Changing an antibody Fv against a LysR-type helix-turn-helix protein

Target sequence: MRNSLPSLNALKTFESVARHLSMTLAGQELHVTPGAISLHIRELERQLGLSLFQRNGRKLALTASGQGYYLLHCFGFQPDT

Starting antibody Fv, heavy and light variable domains: VH: QVQLVQSGAEVKKPGSSVKVSCKASGGTFSGSIVSWVRQAPGQGLEWMGWILTRPPDENYAQKFQGRVIITADESSNTAYMELNSLKSEDTAVYYCAKWSVLPPTPDRPDIVPLMDIWGQGTMVTVSS VL: DIVLTQTPLSLPVSLGDQASISCRSSQSLLDSNGNTNLHWYLQKPGQSPKLLIYKVSNRASGVPDRFSGSGSGTDFTLKISRVEAEDLGVYFCSQVSSSSPPTFGAGTKLELK

Computed backbone of the complex, before any changes:
């Protein structure tokens, strides 16, 4: 497996989508289109081999994997410091 | 809805080891963070460590460093906690707990991290 | 580690009483993002802890409105306006921080007089 560590832009994109639960609002925050946001998220998910988001009807939500990824990489969960 | 089912009670001698299992049912652990928390009789809760189940990455409370091993088996949907060199003060109920984030809402636009789903607990008694 | 000190450790009540439980942290729980991840759990006899209040003052799903949480910085309070039999058990405050292990108060046992 090649180095597939996500870029800083992919992590920033993920963090924004997780807070807004909206590609449109994340795009507004990051000054890009919702389509670009969606592509970044799909590429991140492909690189990780994990689904980070799911839809319940129209509502976007984090999956279990998405919640773990957020806690570790966005929240900065390092309880042993 | 995910439920966490733990292995049964154990009676151990000082100096031995115990391995407690925590199986997710009605869903999966995959990609989740699972903690182990213990409660001595009549005492409060003490966090022991956590594991990210996929990819595996674990961290331990300093007090337990070197004595605790936390693992996960994705294929069986089960997390494990092994505590070595048992002493009488290790007598406690051991819980597994799954971390979650509560999603933002219009009146609370932030993400809230917490231990949401807890197993039923496993009593481990250490006596000579 | 962040120490949470709960008072009282035992709170004998009659049904219908108001109850008040204090949790004091060794340092401010206000993080750099303006969040305070101070949570309350209830552990009923023979059961595992269950989330009651999250982020100081938010009731978890299904928690009756007789429960309220308040506080900021280092001082936090859980109140029960009219204690019912189903409220008996041990109440724990808990903190979540990116820079400290999660920690818990020692618990407050709510019990009948």
């Amino acid at each position: 497996m090649r180095n597939s560590l996500p870029s800083l832009n992919a992590l920033k994109t993920f963090e924004s989508v997780a807070r807004h639960l909206s590609m449109t609002l994340a795009g507004q925050e990051l000054h890009v289109t919702p389509g670009a946001i969606s592509l970044h998220i799909r590429e991140l998910e492909r690189q990780l081999g994990l689904s980070l988001f799911q839809r319940n009807g129209r509502k976007l939500a984090l999956t279990a994997s998405g919640q773990g990824y957020y806690l570790l990489h966005c929240f900065g969960f390092q309880p042993d410091t | 809805q995910v439920q966490l089912v733990q292995s049964g009670a154990e009676v151990k001698k000082p100096g031995s080891s115990v391995k407690v299992s925590c199986k997710a049912s009605g869903g999966t652990f995959s990609g989740s963070i699972v903690s182990w928390v213990r409660q001595a009789p009549g005492q409060g809760l003490e966090w022991m460590g956590w594991i990210l189940t996929r990819p595996p990455d674990e961290n331990y409370a300093q007090k337990f460093q070197g004595r605790v091993i936390i693992t996960a088996d994705e294929s069986s949907n089960t997390a494990y906690m092994e505590l070595n060199s048992l002493k009488s003060e290790d007598t406690a109920v051991y819980y597994c707990a799954k971390w979650s984030v509560l999603p933002p809402t219009p009146d609370r636009p932030d993400i809230v991290p917490l231990m949401d789903i807890w197993g039923q607990g496993t009593m481990v008694t250490v006596s000579s | 580690d962040i120490v949470l000190t709960q008072t009282p450790l035992s709170l004998p009540v009659s049904l219908g009483d108001q109850a008040s439980i204090s949790c004091r942290s060794s340092q401010s729980l206000l993080d750099s993002n303006g969040n305070t991840n101070l949570h309350w759990y209830l552990q009923k006899p023979g059961q595992s802890p269950k989330l009651l209040i999250y982020k100081v003052s938010n009731r978890a799903s299904g928690v009756p409105d007789r429960f309220s949480g308040s506080g900021s910085g280092t001082d936090f309070t859980l109140k029960i306006s009219r204690v019912e039999a189903e409220d008996l058990g041990v109440y724990f405050c808990s903190q979540v921080s990116s820079s400290s292990p999660p920690t818990f108060g020692a618990g407050t046992k709510l019990e009948l007089k």

The target was an HTH lysR-type domain-containing protein from Gammaproteobacteria, and the sequence may be just one domain of it. Every structure and binding outcome here was computed, and none was measured. Binder residues are marked heavy or light, and unmarked residues belong to the target. Numbering runs sequentially along each chain and follows no antibody scheme.

The site centered on a helical stretch from A64 to F75, flanked by L50, by a patch around A18, R19 and L21, and by a terminal loop from G76 to T81. In the starting model, heavy I33, W50, L52 and V101 lay against the helix, while heavy P104 and I111 of CDR-H3 reached the R19 patch. Heavy P113 and light V96 and S98 gathered around F75, and both chains touched the terminal loop. Each candidate was built on, and compared with, the best design so far, called the template.

The first candidate, heavy P109M, was expected to weaken binding greatly. This CDR-H3 proline had only grazed R19, yet with methionine there the antibody could not be placed on the target with confidence. Proline restricts the backbone, so it may have been shaping the loop for neighbors that made the closer contacts.

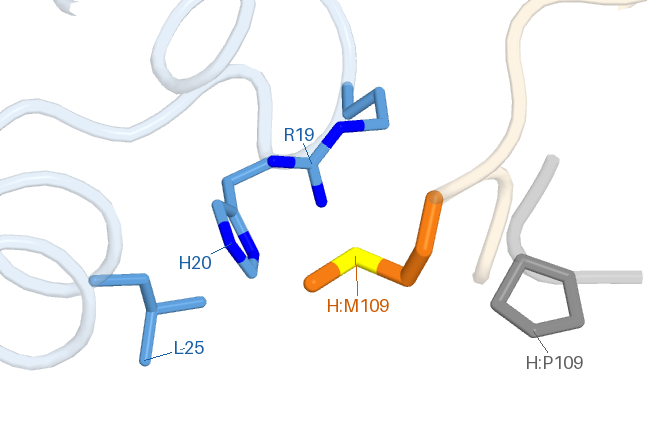
Heavy P109M near target R19, H20 and L25, with the old side chain gray, the new one orange and the target's residues blue. Throughout, dashed lines are the polar contacts of just the one model drawn; the text counts only contacts that most of the models share.

When heavy G31V and I111W were modeled together, the complex was destabilized. In CDR-H1, the valine rested against L50 and S65, where glycine had made only faint contacts. The tryptophan kept Y70, reached L21 and L62 and hydrogen-bonded to the A18 backbone, but gave up isoleucine's packing on A18 and R19. The antibody shifted, parting heavy W99 from F77 and heavy P104 from R19, and breaking the backbone hydrogen bond from heavy V101 to Q67. The added bulk probably bought local contacts at the expense of the overall fit, though neither change was tested alone.

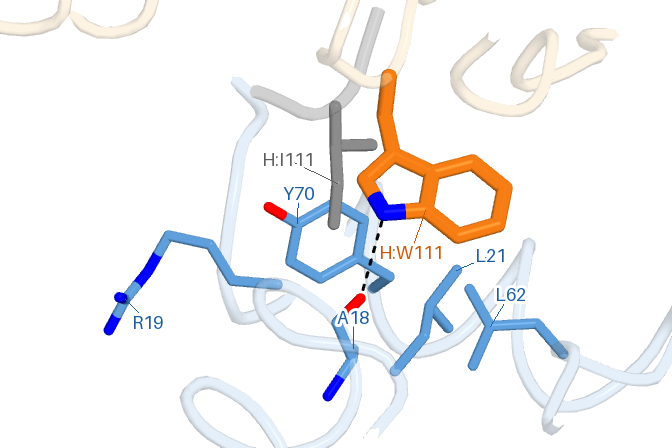
Heavy I111W among target A18, R19, L21, L62 and Y70.

For the heavy D57S candidate, predicted affinity stayed about level with the template's. Both side chains at this CDR-H2 position merely brushed L72, suggesting that the negative charge mattered little. Light S98 lost its packing against F75 at no evident cost, and the change was not kept.

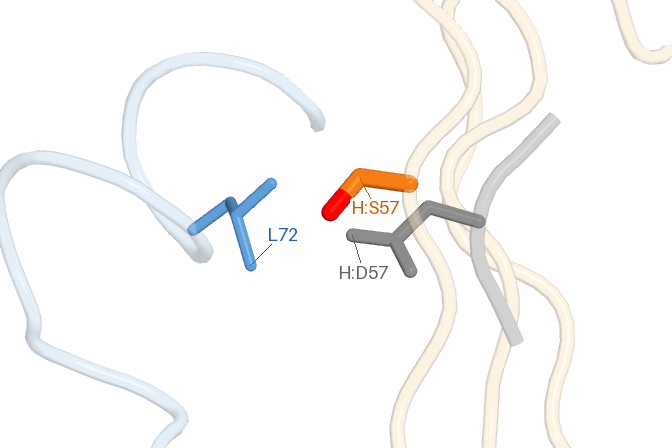
Heavy D57S beside target L72.

The heavy S30W candidate's affinity was estimated to be close to the template's. This CDR-H1 position lost its backbone hydrogen bond to S65, and the large ring only skimmed A64 and S65. New contacts elsewhere, heavy N59 with P79 and light P102 with F77, may have offset the loss. The serine stayed.

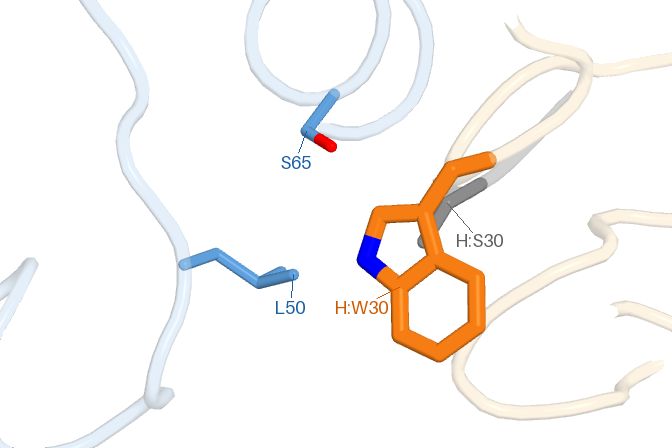
Heavy S30W near target L50 and S65.

With heavy S32T, the antibody was predicted to bind about as strongly as before. Threonine, one methyl group larger than serine, turned a faint CDR-H1 contact with A64 into real packing, and heavy N59 again met P79. These extra contacts brought no clear benefit, so the starting design remained the template.

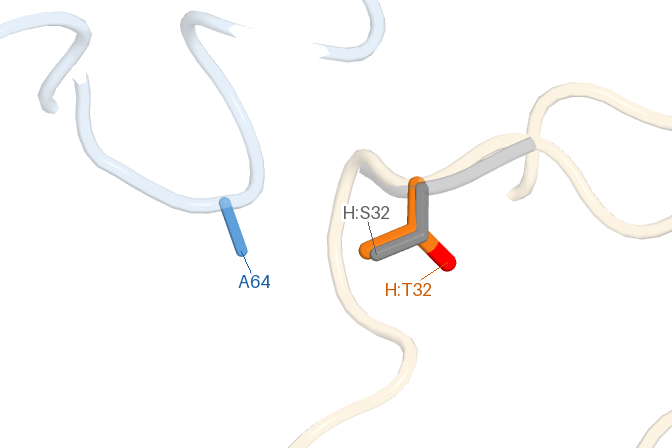
Heavy S32T beside target A64.

Heavy R108G combined with light P101T was expected to weaken binding sharply. The CDR-H3 arginine had made no consistent contact with the target, whereas the CDR-L3 proline had rested against P79. No reliable model of the new complex emerged. Glycine could have loosened one loop, or threonine could have spoiled the ring-to-ring packing of the other, and the pairing left these possibilities unresolved.

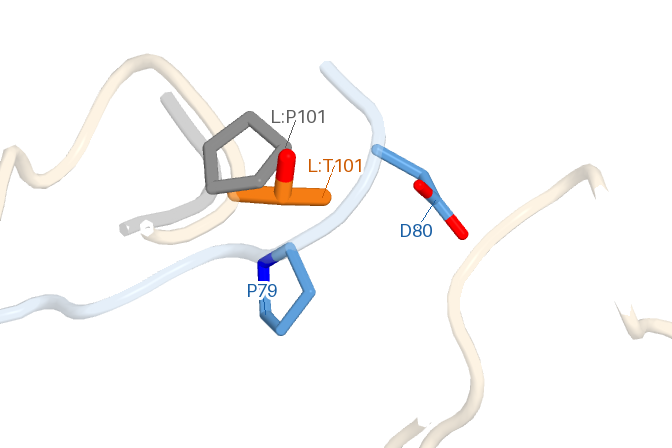
Light P101T near target P79 and D80.

When heavy P104D was modeled, the complex was severely destabilized. The proline had lain against R19 and L21, and the candidate had no trustworthy binding position. Aspartate near arginine might suggest a salt bridge, but it also puts charge beside a leucine and removes a backbone restraint. Nonpolar packing and loop shape probably mattered more here than charge pairing.

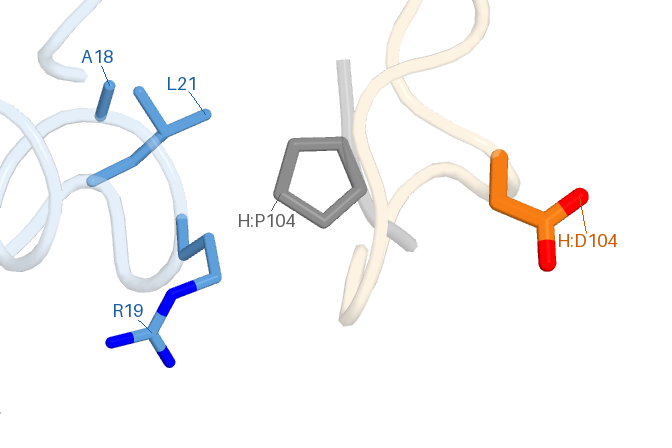
Heavy P104D, laid onto the template's pose, with target A18, R19 and L21.

For the heavy W99M candidate, predicted affinity rose. Methionine at the base of CDR-H3 packed against F77, as tryptophan had. The gains appeared in CDR-L3, where light S98 formed a backbone-to-backbone hydrogen bond with Q78 and light P102 met F77. A slimmer, more flexible hydrophobic side chain may have let the target's terminal loop settle against the light chain. This candidate became the template.

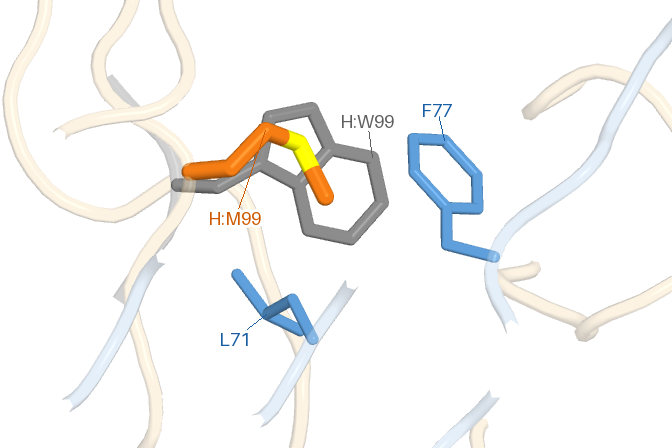
Heavy W99M with target L71 and F77.

The light S100L candidate's affinity was estimated to be near that of the new template. Serine at this CDR-L3 position had been in glancing contact with F77 and P79, and leucine only grazed P79, while light S98 lost a contact with G76. The larger side chain apparently found no pocket to fill, and it was not carried forward.

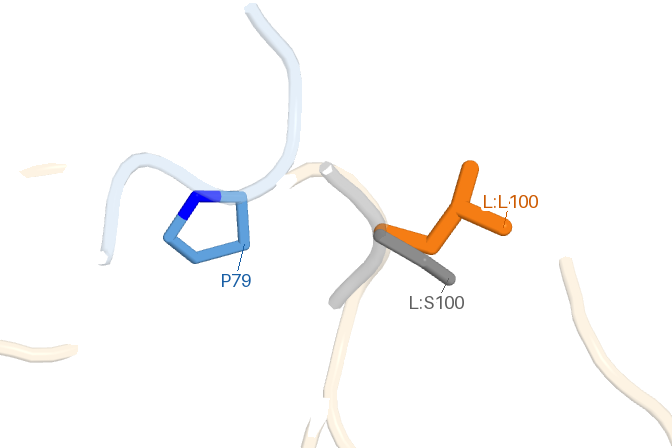
Light S100L beside target P79.

Given light S98E, the antibody was predicted to bind far less strongly. The serine had fitted against F75 and G76 while its backbone bonded to that of Q78. With glutamate, the arrangement of the complex became uncertain. A long, charged side chain was plausibly hard to accommodate so close to a phenyl ring and the target's backbone.

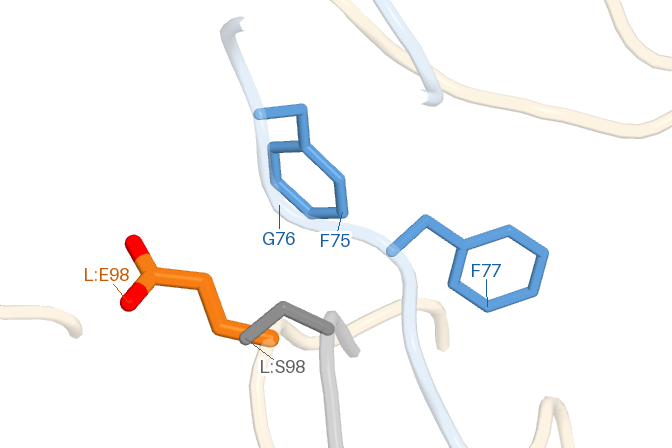
Light S98E near target F75, G76 and F77.

Heavy I33V together with light S100P was expected to weaken binding greatly. Valine retained isoleucine's contacts with G68 and L71, proline lost serine's marginal ones with F77 and P79, and heavy L52 gained packing against L72. These small differences did not explain so large a drop. Proline may have forced an unsuitable bend in CDR-L3, but the shorter heavy side chain could also have contributed.

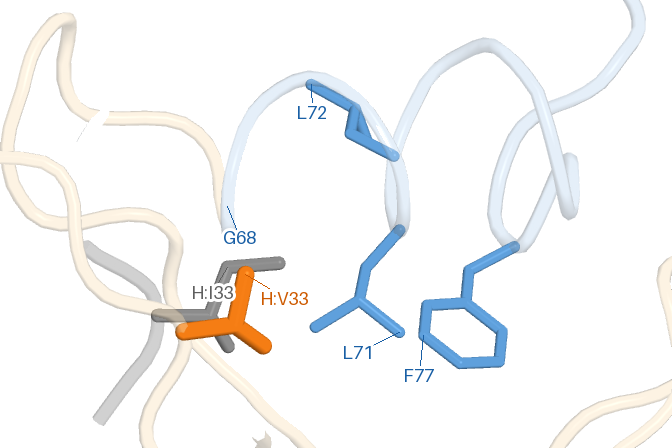
Heavy I33V with target G68, L71, L72 and F77.

When heavy I111L and light S100G were modeled together, the complex was stabilized. Leucine covered A18, R19 and Y70, just as isoleucine had. Where serine had hardly touched the target, glycine used its backbone to hydrogen-bond with the Q78 backbone and with T81. Light S99 also bonded to T81, although light S98 lost its contact with G76. Glycine allows backbone angles that other residues resist, which may have helped the two loops pair, but its share of the gain could not be separated from leucine's. Both changes entered the template.

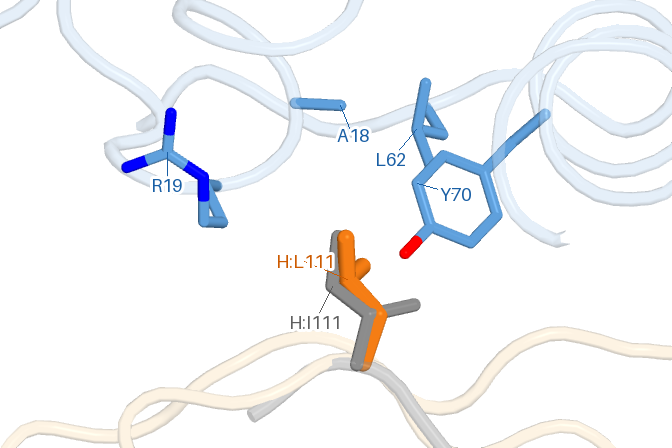
Heavy I111L among target A18, R19, L62 and Y70.

For the candidate with heavy T28L and L111F, predicted affinity fell. Heavy position 28 in CDR-H1 stayed at the fringe of A64, and phenylalanine kept leucine's partners, A18, R19 and Y70. Heavy I33 and L52 gained contact with L72 and heavy S100 hydrogen-bonded to Q67, but heavy P104 came away from L21. As with the earlier tryptophan, an aromatic ring may have crowded this patch, though a second change again clouded the comparison.

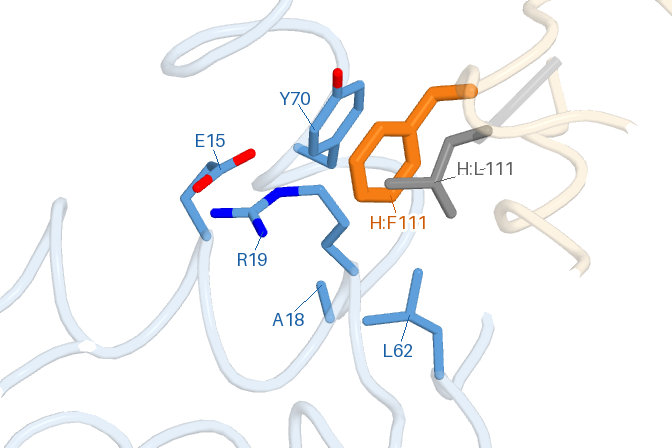
Heavy L111F among target E15, A18, R19, L62 and Y70.

With heavy R54E and P113T, affinity was estimated to be far below the template's. The CDR-H2 arginine had leaned on L50 and the CDR-H3 proline on F75, and the candidate gave no dependable structure of the complex. Glutamate shortened one side chain and reversed its charge, while threonine replaced a rigid ring with a more polar group. Either could have been a poor match for its hydrophobic partner.

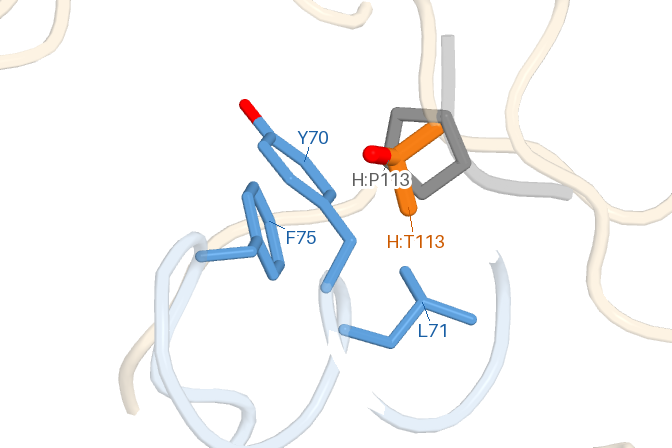
Heavy P113T near target Y70, L71 and F75.

Carrying heavy S100Y, the antibody was predicted to bind more strongly. The CDR-H3 serine had brushed Q67 and L71, and tyrosine itself only brushed Q67, so direct contact did not explain the gain. Elsewhere, heavy M99 gained packing against L71 and heavy L52 against L72, while heavy S30 lost its backbone hydrogen bond to S65. Tyrosine may have acted indirectly, seating its neighbors against the helix. The change was kept.

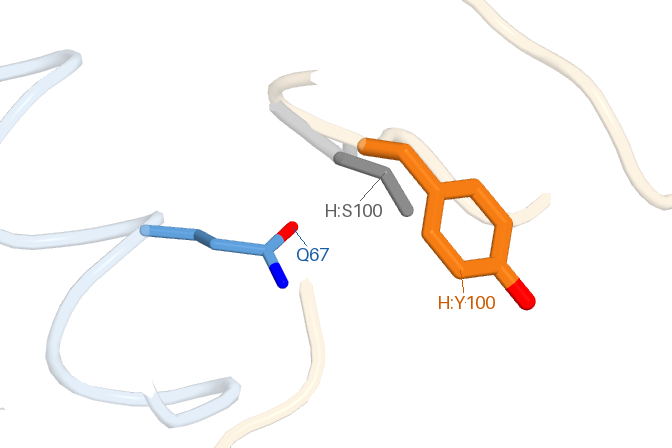
Heavy S100Y beside target Q67.

The best design overall carried heavy W99M, S100Y and I111L with light S100G. It was predicted to bind far better than the starting antibody, and its interface was modeled with confidence.

Final sequence: VH: QVQLVQSGAEVKKPGSSVKVSCKASGGTFSGSIVSWVRQAPGQGLEWMGWILTRPPDENYAQKFQGRVIITADESSNTAYMELNSLKSEDTAVYYCAKMYVLPPTPDRPDLVPLMDIWGQGTMVTVSS VL: DIVLTQTPLSLPVSLGDQASISCRSSQSLLDSNGNTNLHWYLQKPGQSPKLLIYKVSNRASGVPDRFSGSGSGTDFTLKISRVEAEDLGVYFCSQVSSSGPPTFGAGTKLELK

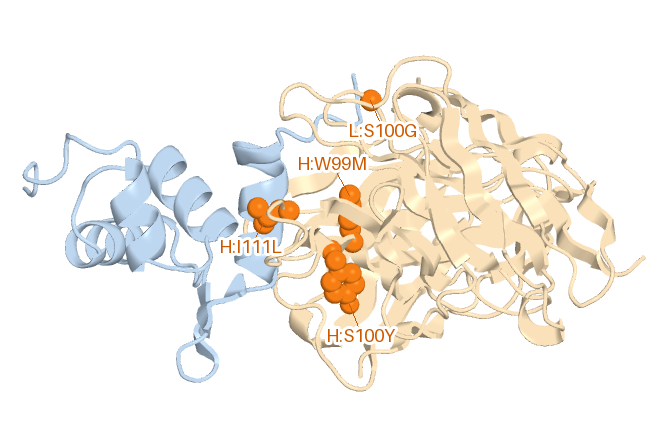
The whole final complex, with the target pale blue, the binder pale orange and the side chains that differ from the start as orange spheres.

Taken together, the predictions favored a binder that covered the target's helix with hydrophobic side chains. Heavy I33, W50, L52, M99 and V101 supplied that cover from Q67 to L72, and methionine was preferred to tryptophan at heavy 99. Tyrosine was preferred to serine at heavy 100, apparently in a supporting role. Heavy R54 met L50, heavy P113 and light V96 held F75, and heavy W47 lay against F77 and P79. The R19 patch was best served by proline at heavy 104 and a medium aliphatic side chain at heavy 111. The terminal loop was matched by small residues able to hydrogen-bond at close range: serine at light 98 and 99, and glycine at light 100.

The predictions disfavored acidic side chains at heavy 104 and light 98, and methionine in place of heavy P109. With less certainty, because the changes came in pairs, they also disfavored aromatic bulk at heavy 111, glutamate at heavy 54 and proline at light 100. Every candidate that replaced a proline in CDR-H3 or CDR-L3 fared far worse in the models, which argued for keeping those prolines even where they scarcely touched the target.